User: What chemical problem does this site on a DUF2493 domain-containing protein from Eubacteriales pose for a 72-residue minibinder?

Target: MKAAIIGSRGIRAVDFSRYLPNGICQIITGGAKGVDTLVEQYARKMGIPVQLFLPDYARYGHRAPLVRDRQMVDACDVVIAFWDGISRGTAYTVNYAKQIGKPIYLFHTANLR

Starting binder: QLRFPVEAELARFRFPDLRVEIQPFKDGRRVVVVLYYRTADVADDRRWNKFLLELLDRLGDNVAIRFVNEDQ

Predicted complex (target, then binder):
Amino acid sequence: MKAAIIGSRGIRAVDFSRYLPNGICQIITGGAKGVDTLVEQYARKMGIPVQLFLPDYARYGHRAPLVRDRQMVDACDVVIAFWDGISRGTAYTVNYAKQIGKPIYLFHTANLR
Amino acid sequence: QLRFPVEAELARFRFPDLRVEIQPFKDGRRVVVVLYYRTADVADDRRWNKFLLELLDRLGDNVAIRFVNEDQ
Repeated sequence: MKAAIIGSRGIRAVDFSRYLPNGICQIITGGAKGVDTLVEQYARKMGIPVQLFLPDYARYGHRAPLVRDRQMVDACDVVIAFWDGISRGTAYTVNYAKQIGKPIYLFHTANLR
Repeated sequence: QLRFPVEAELARFRFPDLRVEIQPFKDGRRVVVVLYYRTADVADDRRWNKFLLELLDRLGDNVAIRFVNEDQ
């Protein structure tokens, strides 16, 4: 499965072995600070291929991060979301995945270890 | 203790046509609550997000939430 990882930029540490479902063969991430950077480091450690989706500000302006997140959801088999209950961008992306029927695993950032 | 009182907690949230399954998650200590939904029944994103946040808050670290679309 290809897993798209989304979440708040304020996340400083995650033990991804506790949260990622089994059978992930590729990680898709947005290259942002926070969970995106952490999961890239984890993927490198574990030998899991990473596909980066970077925002295209020239084309989409301030909407570029949301467009990038939709592109990640389109490309993945499963969404893994770390949500603080506040981030509207994370909520938007989770709801997009819900609308198109992508499987989602949702974790609250207050419970991360 | 595999089963939280998830059904009792879900009964507090009036979200129509929501089928629920409880499965073990990875480490056998946590569970995943699988929410089977149809897109038409969950079209109100604000209500859905409020439901998810309240559920996550009540169930804590012992629960992952998984959503599976039944339309597909």

Advisor: The site mixes greasy side chains with exposed backbone and positive charges, so a binder must cover the first while accommodating the others. The starting binder pairs its third strand with the target's strand at I104 and L106. Its helices meet the target's W83 and K98, and a loop reaches toward the target's R18 and Y19. All structures and binding outcomes here are computed, not measured.

User: Does the K26L mutant outperform the starting binder?

Advisor: No, it is predicted to underperform. The binder's loop residue K26 lies against the target's L20 and hydrogen-bonds to the backbone of S17 and L20. Leucine's side chain cannot make such bonds, which may matter here, but the mutant has no reliable placement to inspect. The start remains the running best.

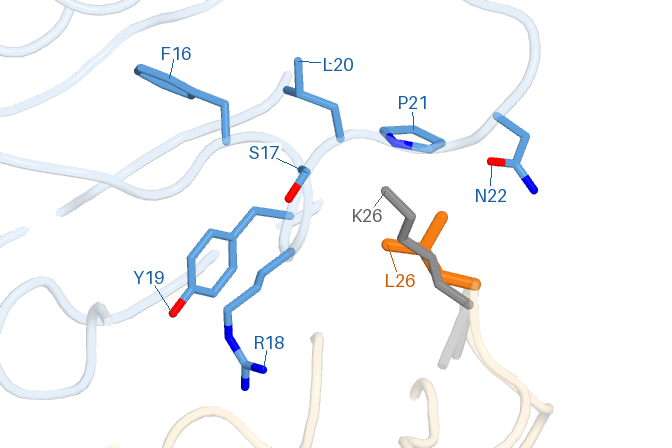
K26L near the target's S17 and L20, with the old side chain gray, the new one orange and target residues blue. Only one of the repeated predictions is pictured each time, with dashes for its possible hydrogen bonds; the text goes by what most predictions agree on, which may be fewer bonds.

User: Quick check on L52R: gain, loss or wash?

Advisor: A predicted loss. L52, on the binder's third helix, rests against the target's L106. The arginine mutant finds no dependable binding position, plausibly because it brings a charge to a greasy surface. L52 stays.

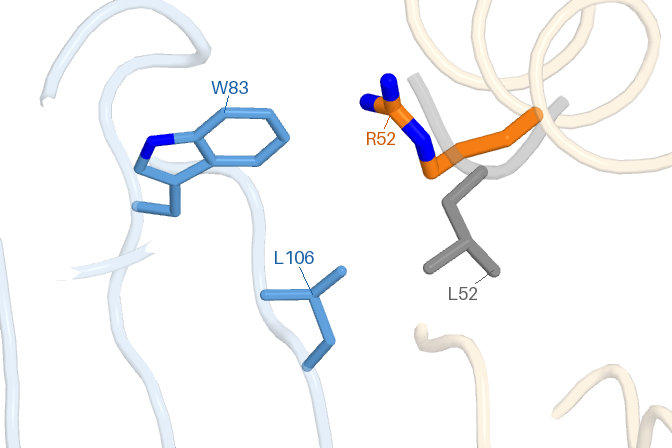
L52R beside the target's W83 and L106.

User: Which way does binding move with R66L?

Advisor: Upward, in the prediction. On the binder's third strand, R66 touches only the target's Y105, whereas leucine reaches P103, I104 and Y105. A branched hydrocarbon seems to suit this nonpolar stretch, even though the binder's Q72 loses its hydrogen bond to the target's I100 backbone. This mutant becomes the running best.

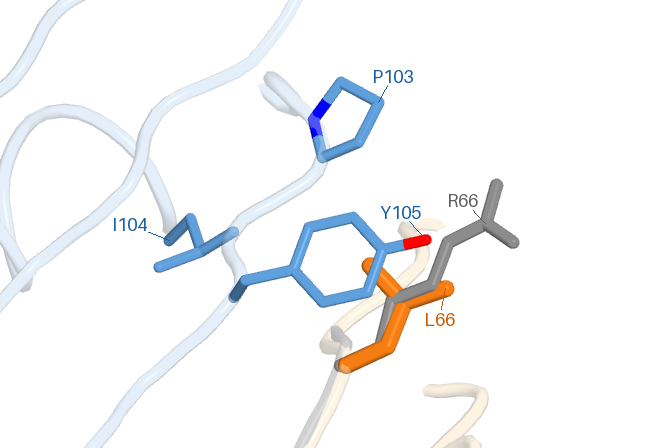
R66L beside the target's P103, I104 and Y105.

User: Is the Y37E mutant a poorer binder than the running best?

Advisor: Yes, it is predicted to be poorer. Y37, on the binder's second strand, lies along the target's K98 and hydrogen-bonds to its backbone. Glutamate forms a salt bridge with K98 instead, but the binder's V42 loses its backbone hydrogen bond to that lysine, and D45 loses both its own salt bridge and its contact with the target's N95. One new charge pair apparently cannot replace that network, so Y37 stays.

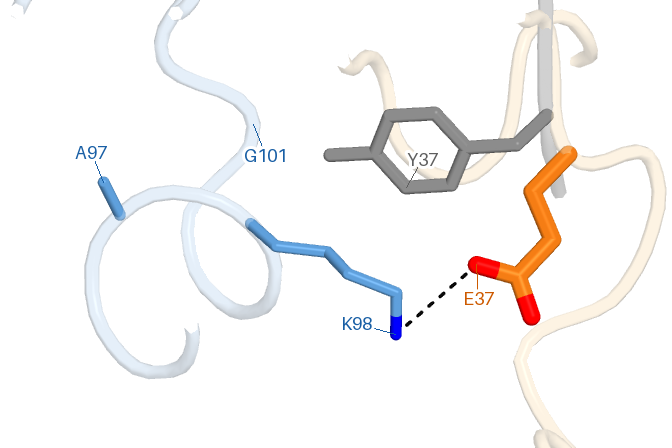
Y37E near the target's A97, K98 and G101.

User: With R66L now in place, would you expect K26L to destabilise the complex?

Advisor: No, this time the complex is predicted to be stabilised. The binder gives up the lysine's hydrogen bonds to the target's S17 and L20 backbone, and leucine settles against R18 and P21. The backgrounds differ only by R66L, so perhaps a better-seated strand lets the loop trade polar bonds for nonpolar contact. K26L joins the running best.

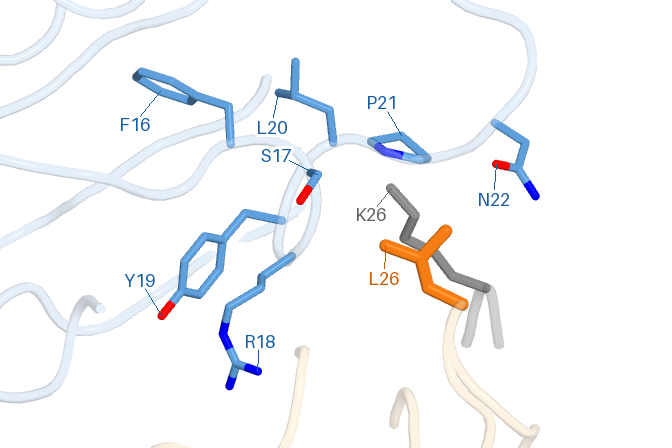
K26L beside the target's loop and helix residues F16 through N22.

User: Does L52R, on this background, outperform the running best?

Advisor: No, it is predicted to underperform by a wide margin. The binder's L52 now touches the target's W83 as well as L106, and arginine again leaves the complex without a trustworthy arrangement. Both results suggest that this patch tolerates a buried charge badly. L52 is retained.

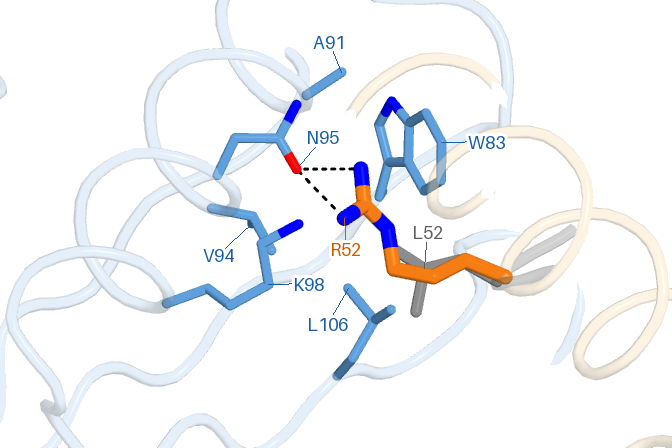
L52R amid the target's W83, V94, N95 and L106.

User: Gain, loss or wash for D27S/L66A/F67V?

Advisor: A large predicted loss. On the binder's third strand, A66 keeps the target's Y105 but lets go of P103 and I104. V67 preserves the backbone pairing with I104 but loses phenylalanine's side-chain contacts with I104 and L106. Loop position 27 has no steady contact either way. Shrinking the two strand residues is the likely cause, though no edit is isolated and none is kept.

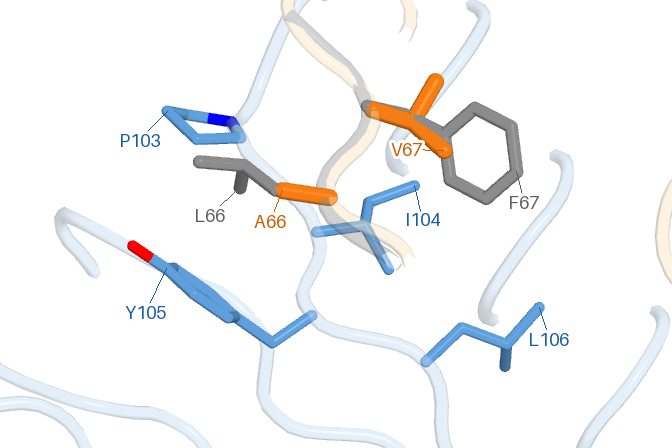
L66A and F67V opposite the target's P103 through L106.

User: What is the direction of change for L53A/L56F/L66P?

Advisor: Steeply downward, by prediction. On the binder's third helix, A53 only grazes the target's W83 and G85, which leucine covers. F56 keeps L106 and H108 while exchanging F107 for W83. P66 retains only Y105, and proline generally fits strands poorly. Elsewhere, new contacts with the target's Q99 and V94 accompany lost ones with Y105 and R18. The blame cannot be divided among the edits, and the running best stands.

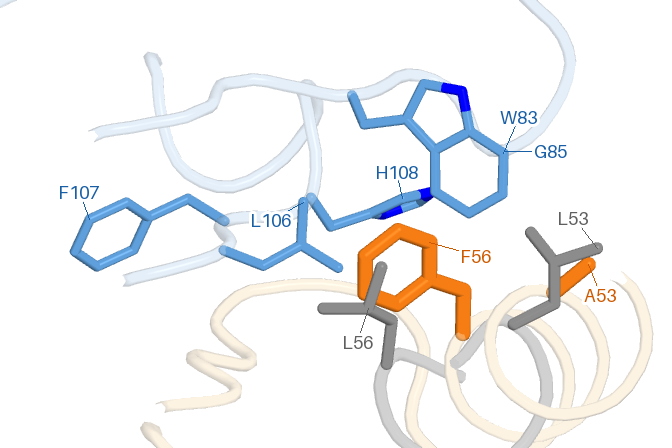
L53A and L56F near the target's W83, G85 and L106 through H108.

User: Is L66Q a poorer binder than the running best?

Advisor: Yes, it is predicted to be far poorer. The binder's L66 spans the target's P103, I104 and Y105, while the glutamine mutant cannot be placed with confidence. Glutamine is similar in size but polar, so this position probably needs hydrophobic character as well as bulk. L66 stays.

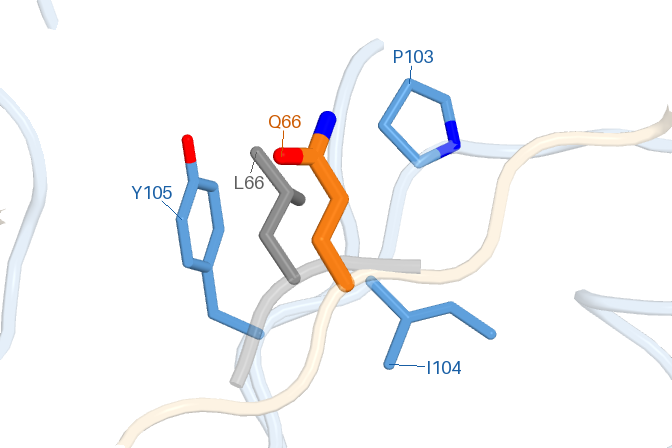
L66Q beside the target's P103, I104 and Y105.

User: Would you expect F25V to destabilise the complex?

Advisor: Yes, the prediction is strong destabilisation. The binder's loop residue F25 nestles among three target aromatics: Y19, Y105 and F107. Valine holds none of them steadily, and the neighbouring L26 loses the target's R18. Being greasy seems insufficient without the ring's reach, so F25 is kept.

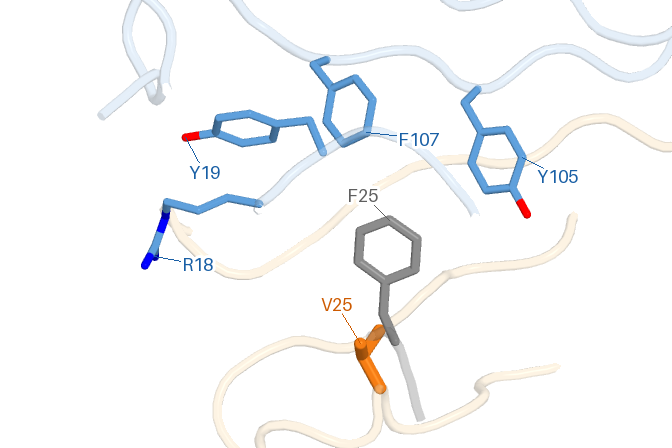
F25V near the target's Y19, Y105 and F107.

User: Does R30Y outperform the running best?

Advisor: No, it is predicted to fall far short. The binder's loop residue R30 hydrogen-bonds to the backbone of the target's R18, despite their like charges. Tyrosine instead touches and hydrogen-bonds to Y19, while the binder's R29 comes near R18 and G60 gains a backbone bond to the target's N111. Losing the original bond and keeping a repulsion may contribute, but the contacts hardly explain so large a drop. R30 stays.

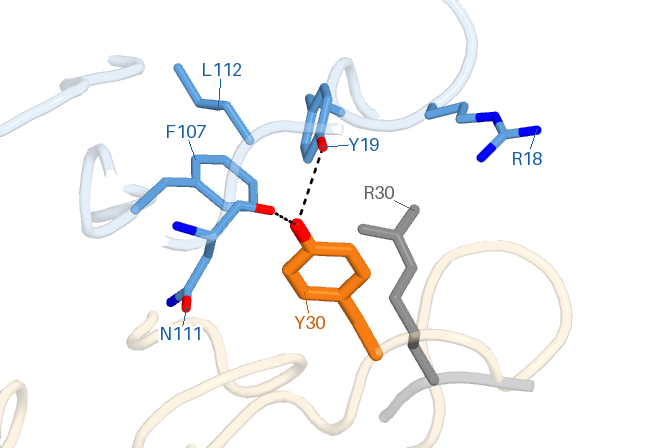
R30Y near the target's R18, Y19 and F107.

User: Is D45N/L56F/A64P a gain, a loss or a wash?

Advisor: A predicted gain, and the new running best. On the binder's third helix, N45 still touches the target's N95 and replaces the salt bridge to K98 with a hydrogen bond. F56 meets L106, F107 and H108 just as leucine does, although the binder's L52 loses L106. In the loop, P64 keeps alanine's contact with F107. A broader ring or a stiffer loop could help, but the edits arrive together, and L56F also appears in an earlier losing mutant.

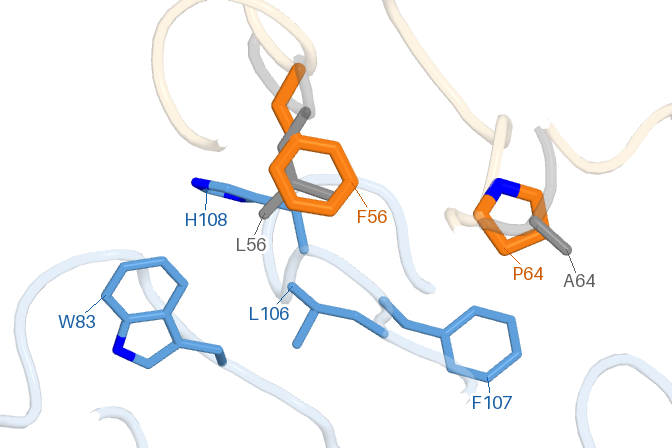
L56F and A64P near the target's L106, F107 and H108.

User: Which way does A43S shift binding?

Advisor: Downward, in the prediction. A43, on the binder's second helix, has no steady target contact, and serine merely brushes the target's Q99. The binder's T39 also reaches Q99, but V42 and N45 lose their hydrogen bonds to the target's K98. Serine favors helices less than alanine does and may unsettle this segment. A43 stays.

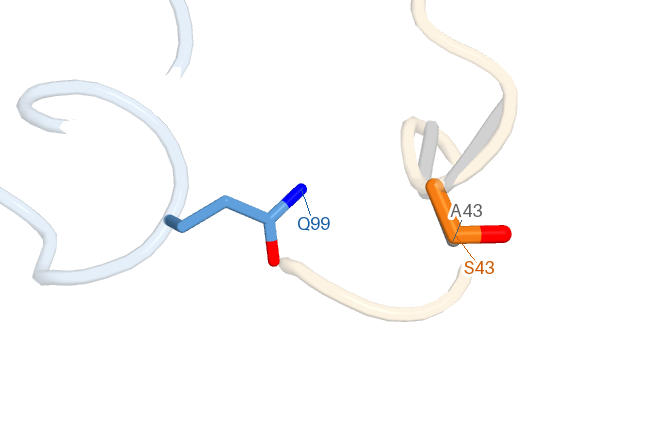
A43S near the target's Q99.

User: Is the D61M mutant poorer than the running best?

Advisor: Yes, it is a poorer binder by prediction. The binder's loop residue D61 touches the target's N111. Methionine reaches H108 and has a backbone hydrogen bond to N111, but across the interface the binder's V42, N45 and W48 lose interactions with the target's K98. The local gain may come at the price of shifting the whole binder. D61 is retained.

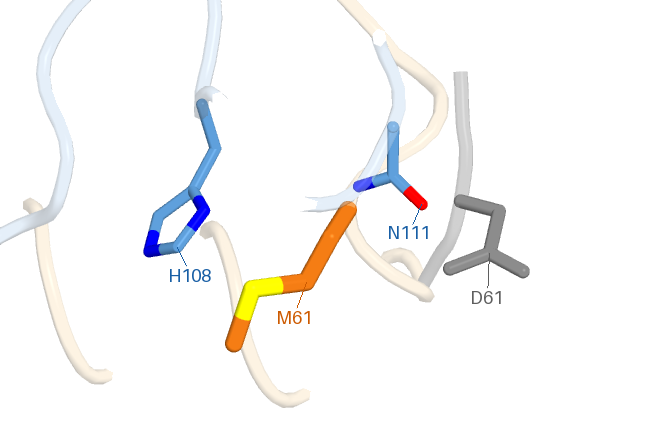
D61M beside the target's H108 and N111.

User: Would you expect P16S to destabilise the complex?

Advisor: No, predicted stability stays about the same. Neither proline nor serine at this binder loop position makes steady contact with the target, which fits the lack of effect. The running best keeps P16.

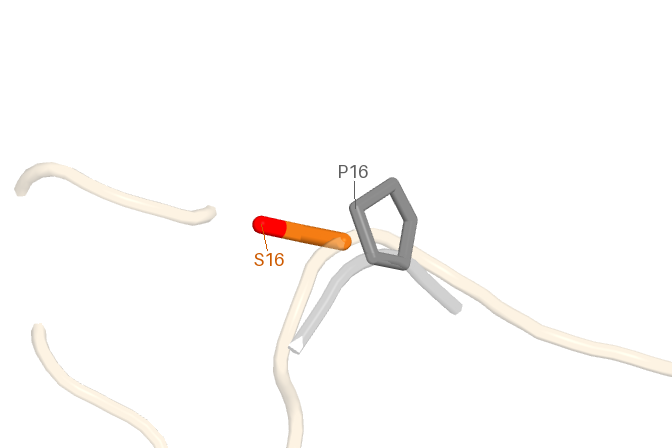
P16S, with no target residue close enough to be drawn.

User: Does N62E outperform the running best?

Advisor: No, it is predicted to do far worse. The binder's loop residue N62 only skims the target's R18, Y19 and N111. Glutamate might seem a natural partner for R18, yet no convincing binding arrangement emerges. Asparagine may support the loop's shape, but such faint contacts do not explain the result. N62 stays.

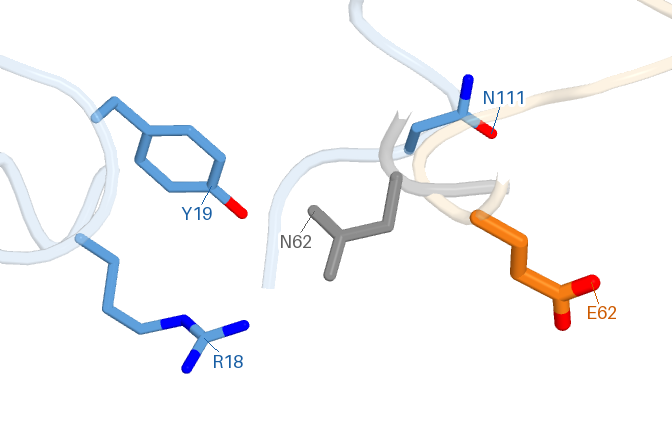
N62E, laid onto the earlier design's pose, near the target's R18, Y19 and N111.

User: And R30D/N45L/F67Y: gain, loss or wash?

Advisor: A large predicted loss. The mutant has no reliable placement, so only the old contacts offer clues. Aspartate cannot donate the binder's R30 hydrogen bond to the target's R18 backbone, and leucine cannot reproduce the N45 side chain's bonding with K98. Tyrosine adds a hydroxyl where the binder's F67 meets the target's greasy V94, I104 and L106. Any of these could contribute, and none is carried forward.

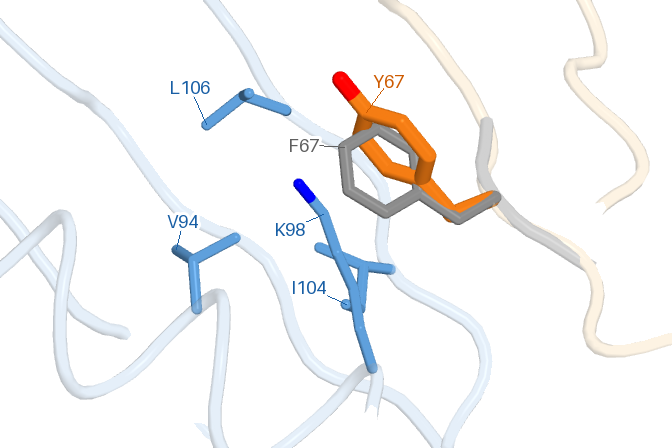
F67Y near the target's V94, K98, I104 and L106.

User: Which design is best overall?

Advisor: The one carrying K26L/D45N/L56F/A64P/R66L. It is predicted to bind far better than the start, and its interface is modelled with confidence.

Final binder: QLRFPVEAELARFRFPDLRVEIQPFLDGRRVVVVLYYRTADVADNRRWNKFLLELFDRLGDNVPILFVNEDQ

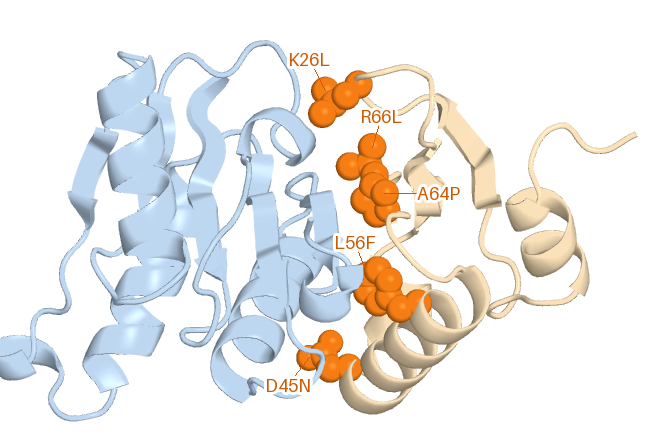
The final complex, with the target pale blue, the binder pale orange and side chains that differ from the start as orange spheres.

User: What does this target want from a binder?

Advisor: The predictions favor backbone pairing of the binder's I65 and F67 with the target's L106 and I104, surrounded by substantial nonpolar side chains. On the binder, that means phenylalanine at 25 for the target's aromatic cluster, leucine at 66 against Y105, and leucine at 26 once L66 is present. The best design also has F67 over the target's V94, I104 and L106, L53 by W83, and F56 and P64 by F107, though these are only varied alongside other edits.

On the polar side, the predictions favor keeping the binder's Y37, V42, N45 and W48 around the target's K98, and R30 bonded to the R18 backbone. They disfavor arginine at binder position 52, glutamine at 66 and a small side chain at 25. They also caution against adding glutamate just because a positive target residue is near, as at 37 and 62, and against edits such as A43S and D61M, whose new contacts come with a weakened hold on the target's K98.